Side-chain changes in a minibinder against a Bacillales DUF488 protein

The binder covers a surface of the DUF488 domain-containing protein from Bacillales that is formed by several loops and an adjoining helix. It is rich in arginine and lysine, with hydrophobic side chains exposed among them. The 67-residue binder is acidic and meets this surface mainly through its second helix, with support from the preceding loop and the third helix.

Target: MELYTTGYEGELIDQWVEKLRDAGVTVLVDIRERAISRKKGFSKTALRNQLEANDISYLHYRDLGSPSEIRKKLMRDKDYISFFEQYNQHLNDQEEKLRELATILEHEKACLMCFEKNHRQCHRSAVVERLEKIYPGEVRVEHL

Starting binder: QEEFAEEFEEIAEELLEEYEVETESEVEFIFEEATEELMEYMGEPLTESEFEELEKILAAVLKRKRQ

All structures are computed, and every effect on binding is a judgement drawn from the modelled interface, not a measurement. Each mutant is built on and compared with the baseline, the best design up to that point. Changed residues always belong to the binder.

Mutant 1. With Glu32 to Lys and Glu33 to Arg, affinity probably sinks far below the baseline. In the starting design both glutamates form salt bridges with target Arg34, while Glu32 also pairs with target Arg71 and Glu33 with target Lys72. The mutant has no reliable binding position. Placing positive charges against this basic cluster presumably causes repulsion, though the share of each change is unknown.

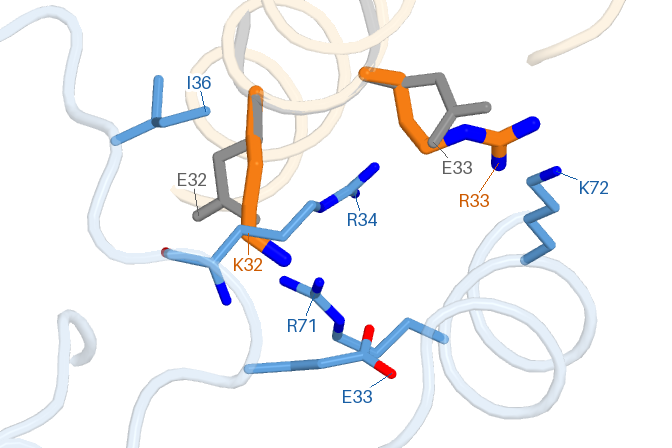
Glu32 to Lys and Glu33 to Arg, overlaid on the baseline pose near target Arg34, Arg71 and Lys72, with old side chains gray, new ones orange and target residues blue. Throughout, dashed lines are the polar contacts of just the one model drawn; the text follows the consensus of the predictions, so the two can differ.

Mutant 2. Predicted affinity after Phe31 to Leu and Thr35 to Asp stands far below that of the baseline. Phe31 lies along target Ile36, Ser37 and Arg38, and Thr35 also rests on Ile36. No dependable complex emerges for the mutant. Leucine offers less surface than the ring, and aspartate puts a charge beside a hydrophobic side chain, so either could be responsible.

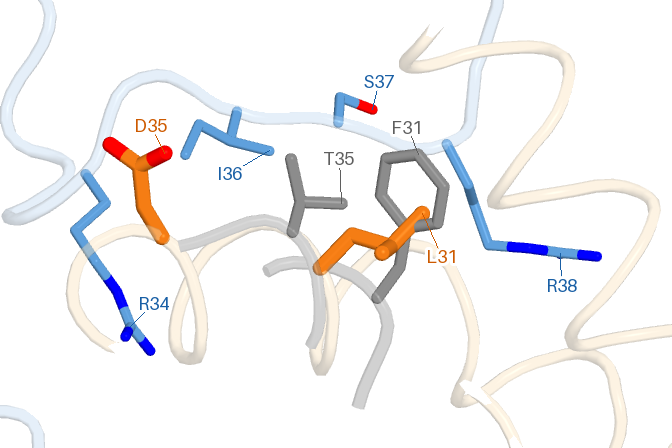
Phe31 to Leu and Thr35 to Asp, superimposed on the baseline pose beside target Ile36, Ser37 and Arg38.

Mutant 3. If Val27 were changed to Ala, binding would probably be unaffected. Both side chains touch target Arg38 from helix 2, and binder Leu58 now also settles against that arginine. Valine's extra methyl groups appear dispensable, but removing them brings no advantage, and the starting design remains the baseline.

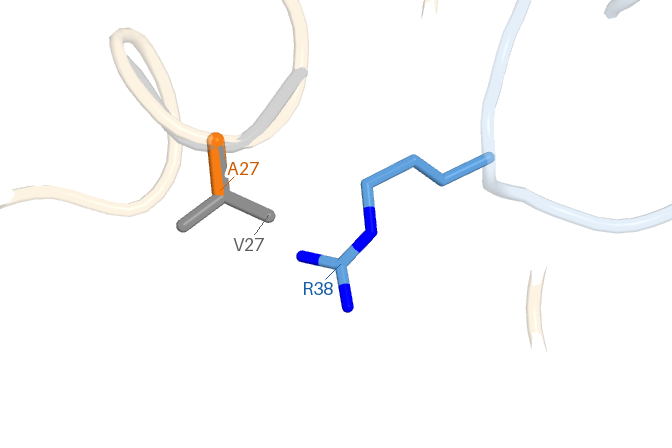
Val27 to Ala next to target Arg38.

Mutant 4. The affinity of the mutant carrying Phe29 to Leu and Glu55 to Gln probably falls below the baseline. Leu29 keeps the ring's partners, target Arg71, Lys72 and Met75. In helix 3, Gln55 still touches target Arg38 but gives up the salt bridge, which binder Glu28 acquires while losing its hydrogen bond to the Arg38 backbone. Leucine may fill its site less well, but the two changes cannot be separated.

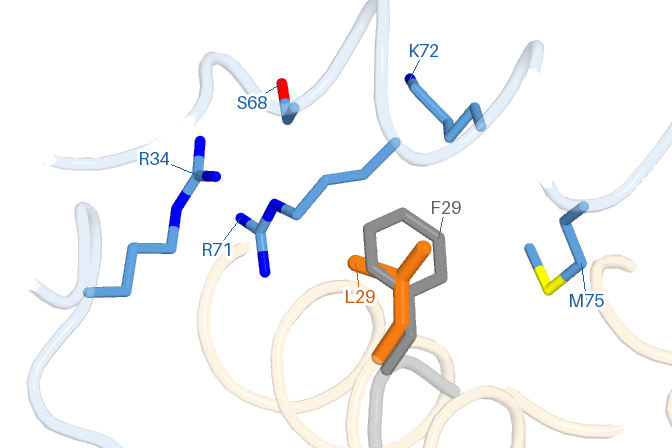
Phe29 to Leu near target Arg71, Lys72 and Met75.

Mutant 5. Affinity after Glu55 to Ile is predicted to lie far below that of the baseline. The glutamate rests against target Arg38 and pairs with its charge, whereas with isoleucine the binder cannot be placed with confidence. A bulky, beta-branched side chain may crowd the arginine or sit poorly in helix 3.

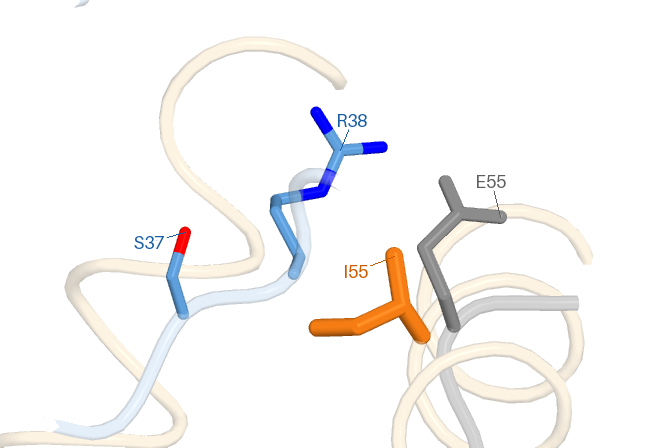
Glu55 to Ile, overlaid on the baseline pose near target Ser37 and Arg38.

Mutant 6. If Glu24 to Ile and Thr35 to Trp were introduced, binding would probably be severely compromised. Glu24 lies against target Phe115 and the like-charged Glu9, and Thr35 against target Ile36. The mutant finds no convincing position on the target. Tryptophan may be too large for the space beside Ile36, although the loss of a polar residue at 24 could also contribute.

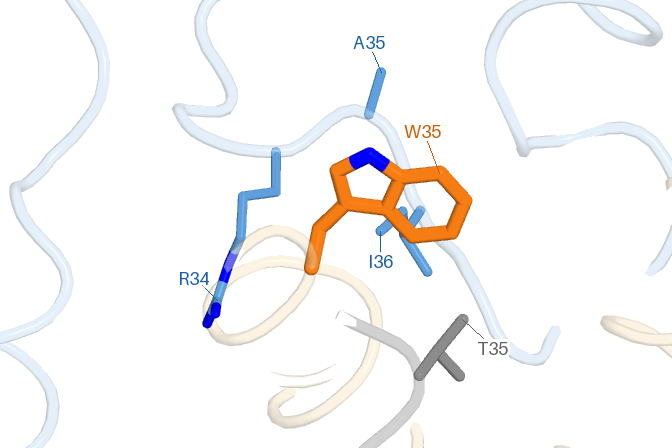
Thr35 to Trp, superimposed on the baseline pose beside target Arg34, Ala35 and Ile36.

Mutant 7. With Glu26 to Asn and Leu58 to His, affinity probably drops far below the baseline. Glu26 lies across target Met75 and forms a salt bridge with target Lys78, while Leu58 only grazes target Arg38. The mutant's placement is uncertain. Asparagine lacks glutamate's reach and charge, but histidine might equally disturb the packing of helix 3.

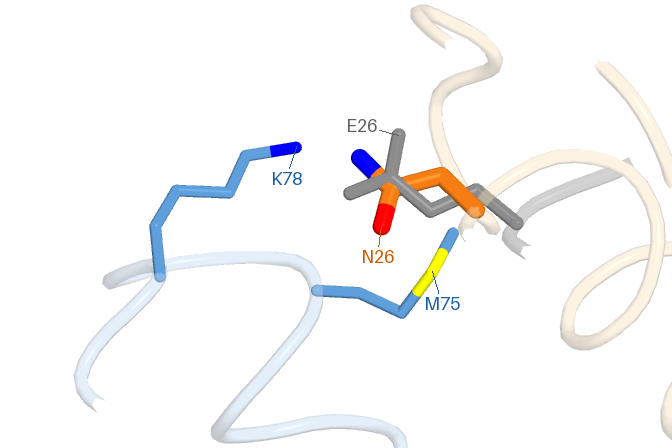
Glu26 to Asn, overlaid on the baseline pose near target Met75 and Lys78.

Mutant 8. Computed affinity after Glu32 to Ala stands above that of the baseline. The salt bridges to target Arg34 and Arg71 disappear, and the methyl group rests against target Arg34 and Ile36. Binder Phe29 now touches target Ser68, binder Glu33 hydrogen-bonds to that serine, and binder Glu28 presses against target Tyr8. The smaller residue seems to let helix 2 seat more closely, outweighing the lost charge pairs. This mutant becomes the baseline.

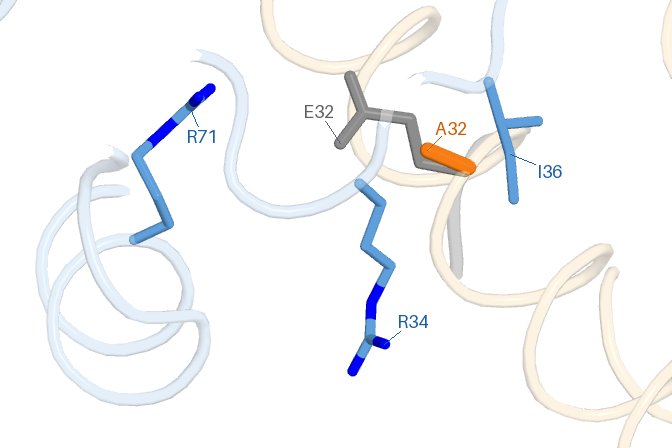
Glu32 to Ala among target Arg34, Ile36 and Arg71.

Mutant 9. If Ile30 were changed to Ser, binding would probably be greatly weakened. Isoleucine contacts target Met75, but with serine the binder shifts, and residue 30 instead touches target Lys40 and makes a backbone hydrogen bond with target Arg38. Binder Glu36 loses its salt bridge to target Arg34, and binder Met39 leaves target Ile36. The hydrophobic side chain likely helps hold helix 2 in register.

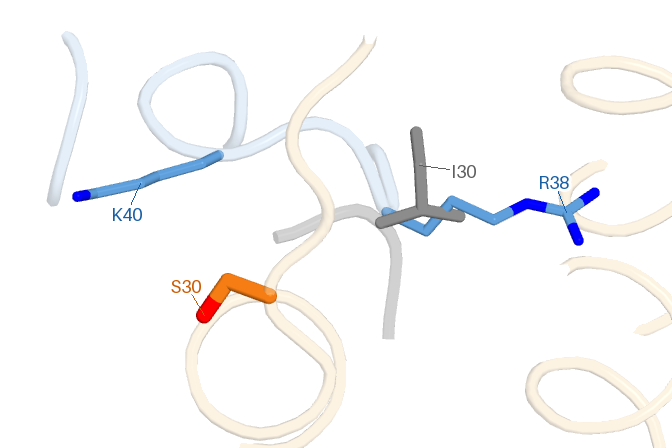
Ile30 to Ser near target Arg38 and Lys40, with the old binder laid onto the new pose.

Mutant 10. With Glu6 to Arg and Glu22 to Gln, affinity probably stays level with the baseline. Position 6, in helix 1, has no persistent target contact in either form, and loop position 22 only brushes target Lys78 before and after. Charge seems to matter little at these outlying sites, and neither change is kept.

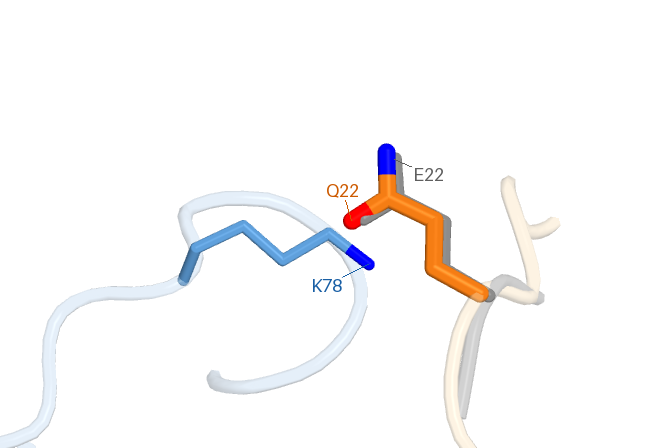
Glu22 to Gln near target Lys78.

Mutant 11. Modelled affinity after Phe4 to Tyr and Ala32 to Glu stands below that of the baseline. Position 4 makes no lasting contact with the target. Glu32 recovers its salt bridges to target Arg34 and Arg71, but the contacts with target Ser68 and the packing against target Tyr8 gained in mutant 8 are lost. Since that mutant isolates position 32, the returning glutamate is the likely cause.

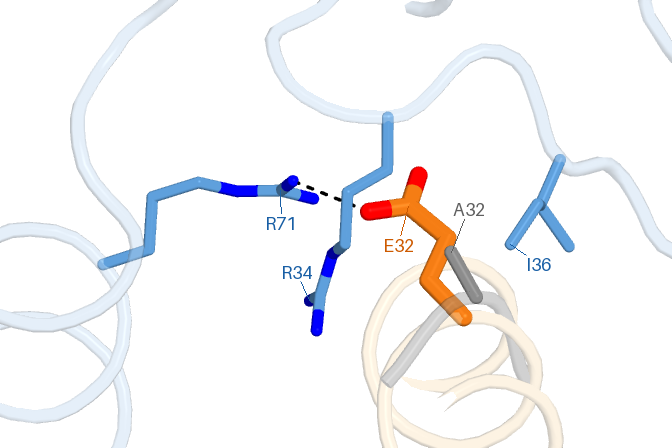
Ala32 to Glu among target Arg34, Ile36 and Arg71.

Mutant 12. If Glu18 to Lys and Glu55 to Ala were introduced, binding would probably be improved. Position 18, in helix 1, loses its salt bridge to target Arg76, and binder Glu52 loses its own to target Lys40. Ala55 still touches target Arg38, which now forms salt bridges with binder Glu24 and Glu28 and a hydrogen bond with the Glu24 backbone. Alanine may give the arginine room to engage helix 2. However, mutant 4 shows a similar rearrangement without a predicted gain, and neither change is tested alone. Both enter the baseline.

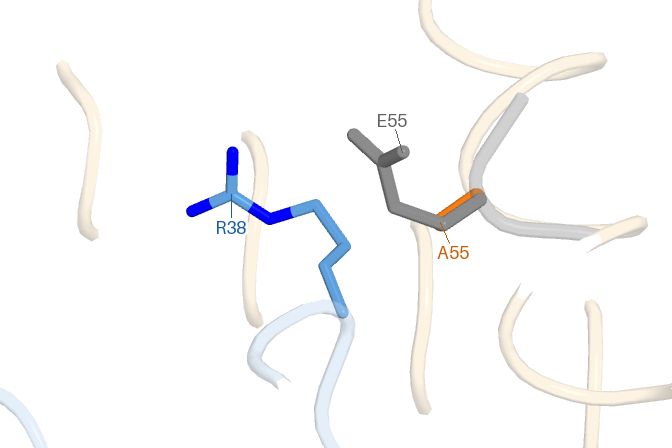
Glu55 to Ala next to target Arg38.

Mutant 13. The affinity of the mutant carrying Glu24 to Asp and Thr35 to Val probably remains level with the baseline. Asp24 preserves the contacts with target Arg38 and Phe115, although it sits near the like-charged target Glu9. Valine, similar in shape to threonine, still rests on target Ile36, while binder Met39 loses that contact. Both changes appear tolerated, and the baseline is unchanged.

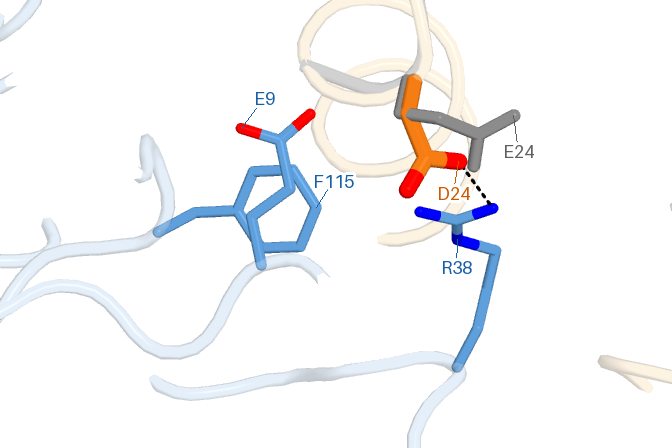
Glu24 to Asp among target Glu9, Arg38 and Phe115.

Mutant 14. Affinity after Glu26 to Asp and Phe29 to Val is expected to stand far below that of the baseline. Glu26 reaches target Met75 and Lys78, and Phe29 spans target Ser68, Arg71, Lys72 and Met75. No trustworthy complex results once both are shortened. Aspartate may fall short of the lysine, and valine cannot cover the area of a ring, but their separate effects are unknown.

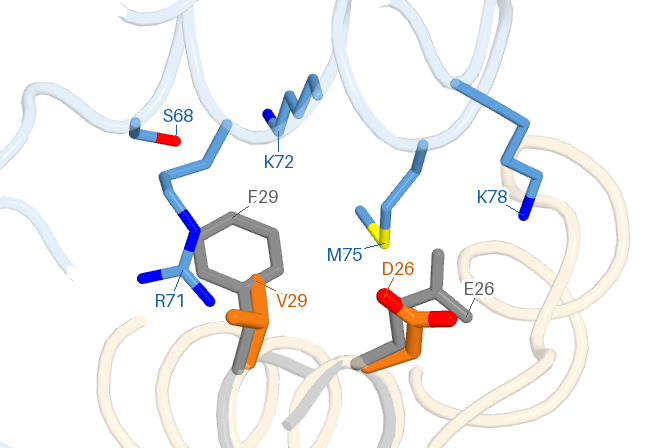
Glu26 to Asp and Phe29 to Val, overlaid on the baseline pose near target Ser68, Arg71, Lys72, Met75 and Lys78.

Mutant 15. If Glu24 alone were changed to Asp, binding would probably be much the same. The salt bridge and backbone hydrogen bond to target Arg38 persist, as does the contact with target Phe115, and the carboxylate again lies near target Glu9. Either acid apparently serves here, and glutamate is retained.

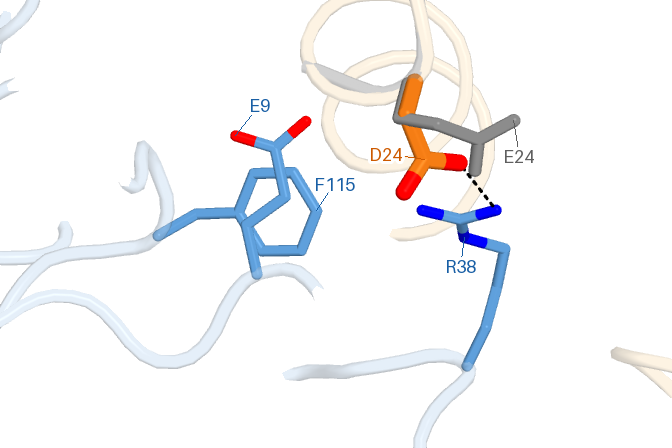
Glu24 to Asp on its own, beside target Glu9, Arg38 and Phe115.

Mutant 16. With Val27 to Asn, affinity probably sinks far below the baseline. Valine lies against target Arg38, and the asparagine mutant has no well-defined binding position. Because alanine is tolerated in mutant 3, albeit on an earlier baseline, lost bulk is an unlikely explanation. The polar amide may suit this close contact poorly, or asparagine may destabilize the helix.

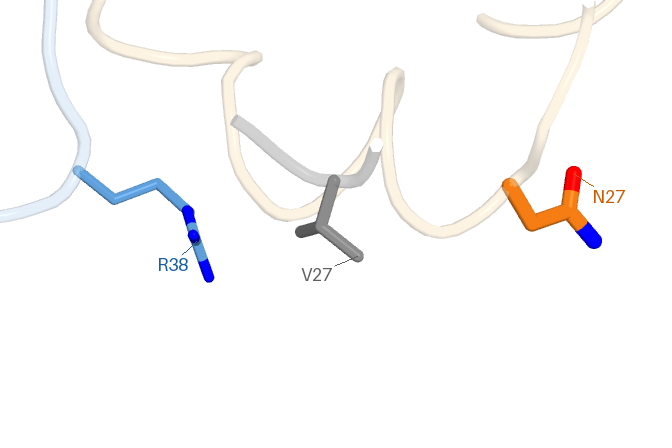
Val27 to Asn, superimposed on the baseline pose next to target Arg38.

Mutant 17. Predicted affinity after Glu2 to Pro and Glu36 to Val stands level with that of the baseline. Position 2 has no regular target partner. Val36 keeps touching target Arg34 without the salt bridge, and binder Met39 slips off target Ile36. This charge pair appears expendable, perhaps because binder Glu33 also pairs with Arg34. Neither change is carried forward.

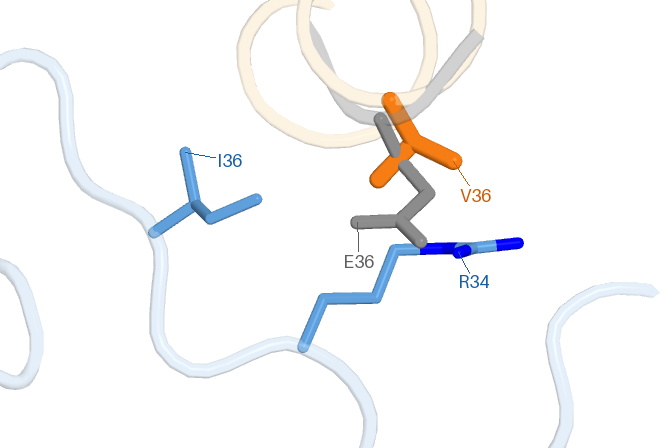
Glu36 to Val near target Arg34 and Ile36.

Mutant 18. If Glu24 to Asp and Pro45 to Glu were introduced, binding would probably be unaltered. Asp24 once more holds target Arg38 and Phe115 while lying near target Glu9. Position 45, in the loop before helix 3, has no stable target contact as either residue, so the added charge seems to find no partner. The baseline stands.

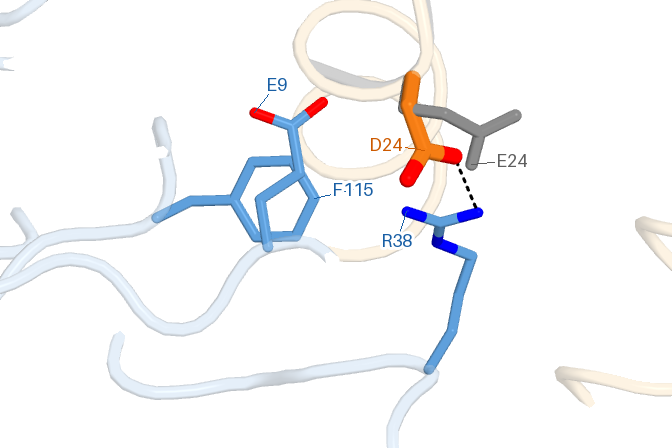
Glu24 to Asp, in the mutant with Pro45 to Glu, among target Glu9, Arg38 and Phe115.

The best design overall is mutant 12, which differs from the start by Glu18 to Lys, Glu32 to Ala and Glu55 to Ala. Its interface is modelled with confidence, and it is predicted to bind better than the starting design.

Final binder: QEEFAEEFEEIAEELLEKYEVETESEVEFIFAEATEELMEYMGEPLTESEFEELAKILAAVLKRKRQ

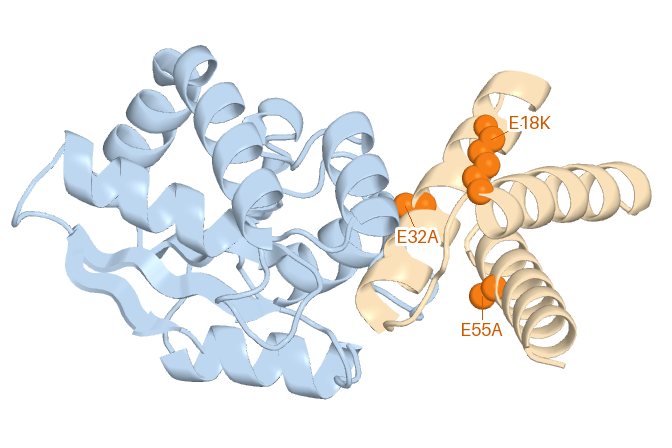
The final complex, with the target pale blue, the binder pale orange and the side chains that differ from the start as orange spheres.

Against this target, the predictions favor a closely seated helix 2 with hydrophobic anchors: binder Phe29 and Ile30 at target Met75, and binder Phe31 along target Ile36 to Arg38. The evidence is direct for Ile30, whereas the phenylalanines are changed only alongside other residues. Acids are favored where they reach the target's basic groups, with binder Glu or Asp at 24 and Glu28 at Arg38, Glu26 at Lys78, and Glu33 at Arg34 and Lys72. Binder Glu28, which is never varied, also hydrogen-bonds to target Tyr8 and Ser37.

The predictions do not reward every salt bridge. They prefer alanine to glutamate at binder position 32, and the best design also has alanine at 55. Compact side chains suit position 27 (Val or Ala) and position 35 (Thr or Val). The changes to avoid are Asn27, Ser30 and Ile55 and, on the evidence of paired changes, positive charges at 32 and 33, shorter side chains at 26, 29 and 31, and Asp or Trp at 35.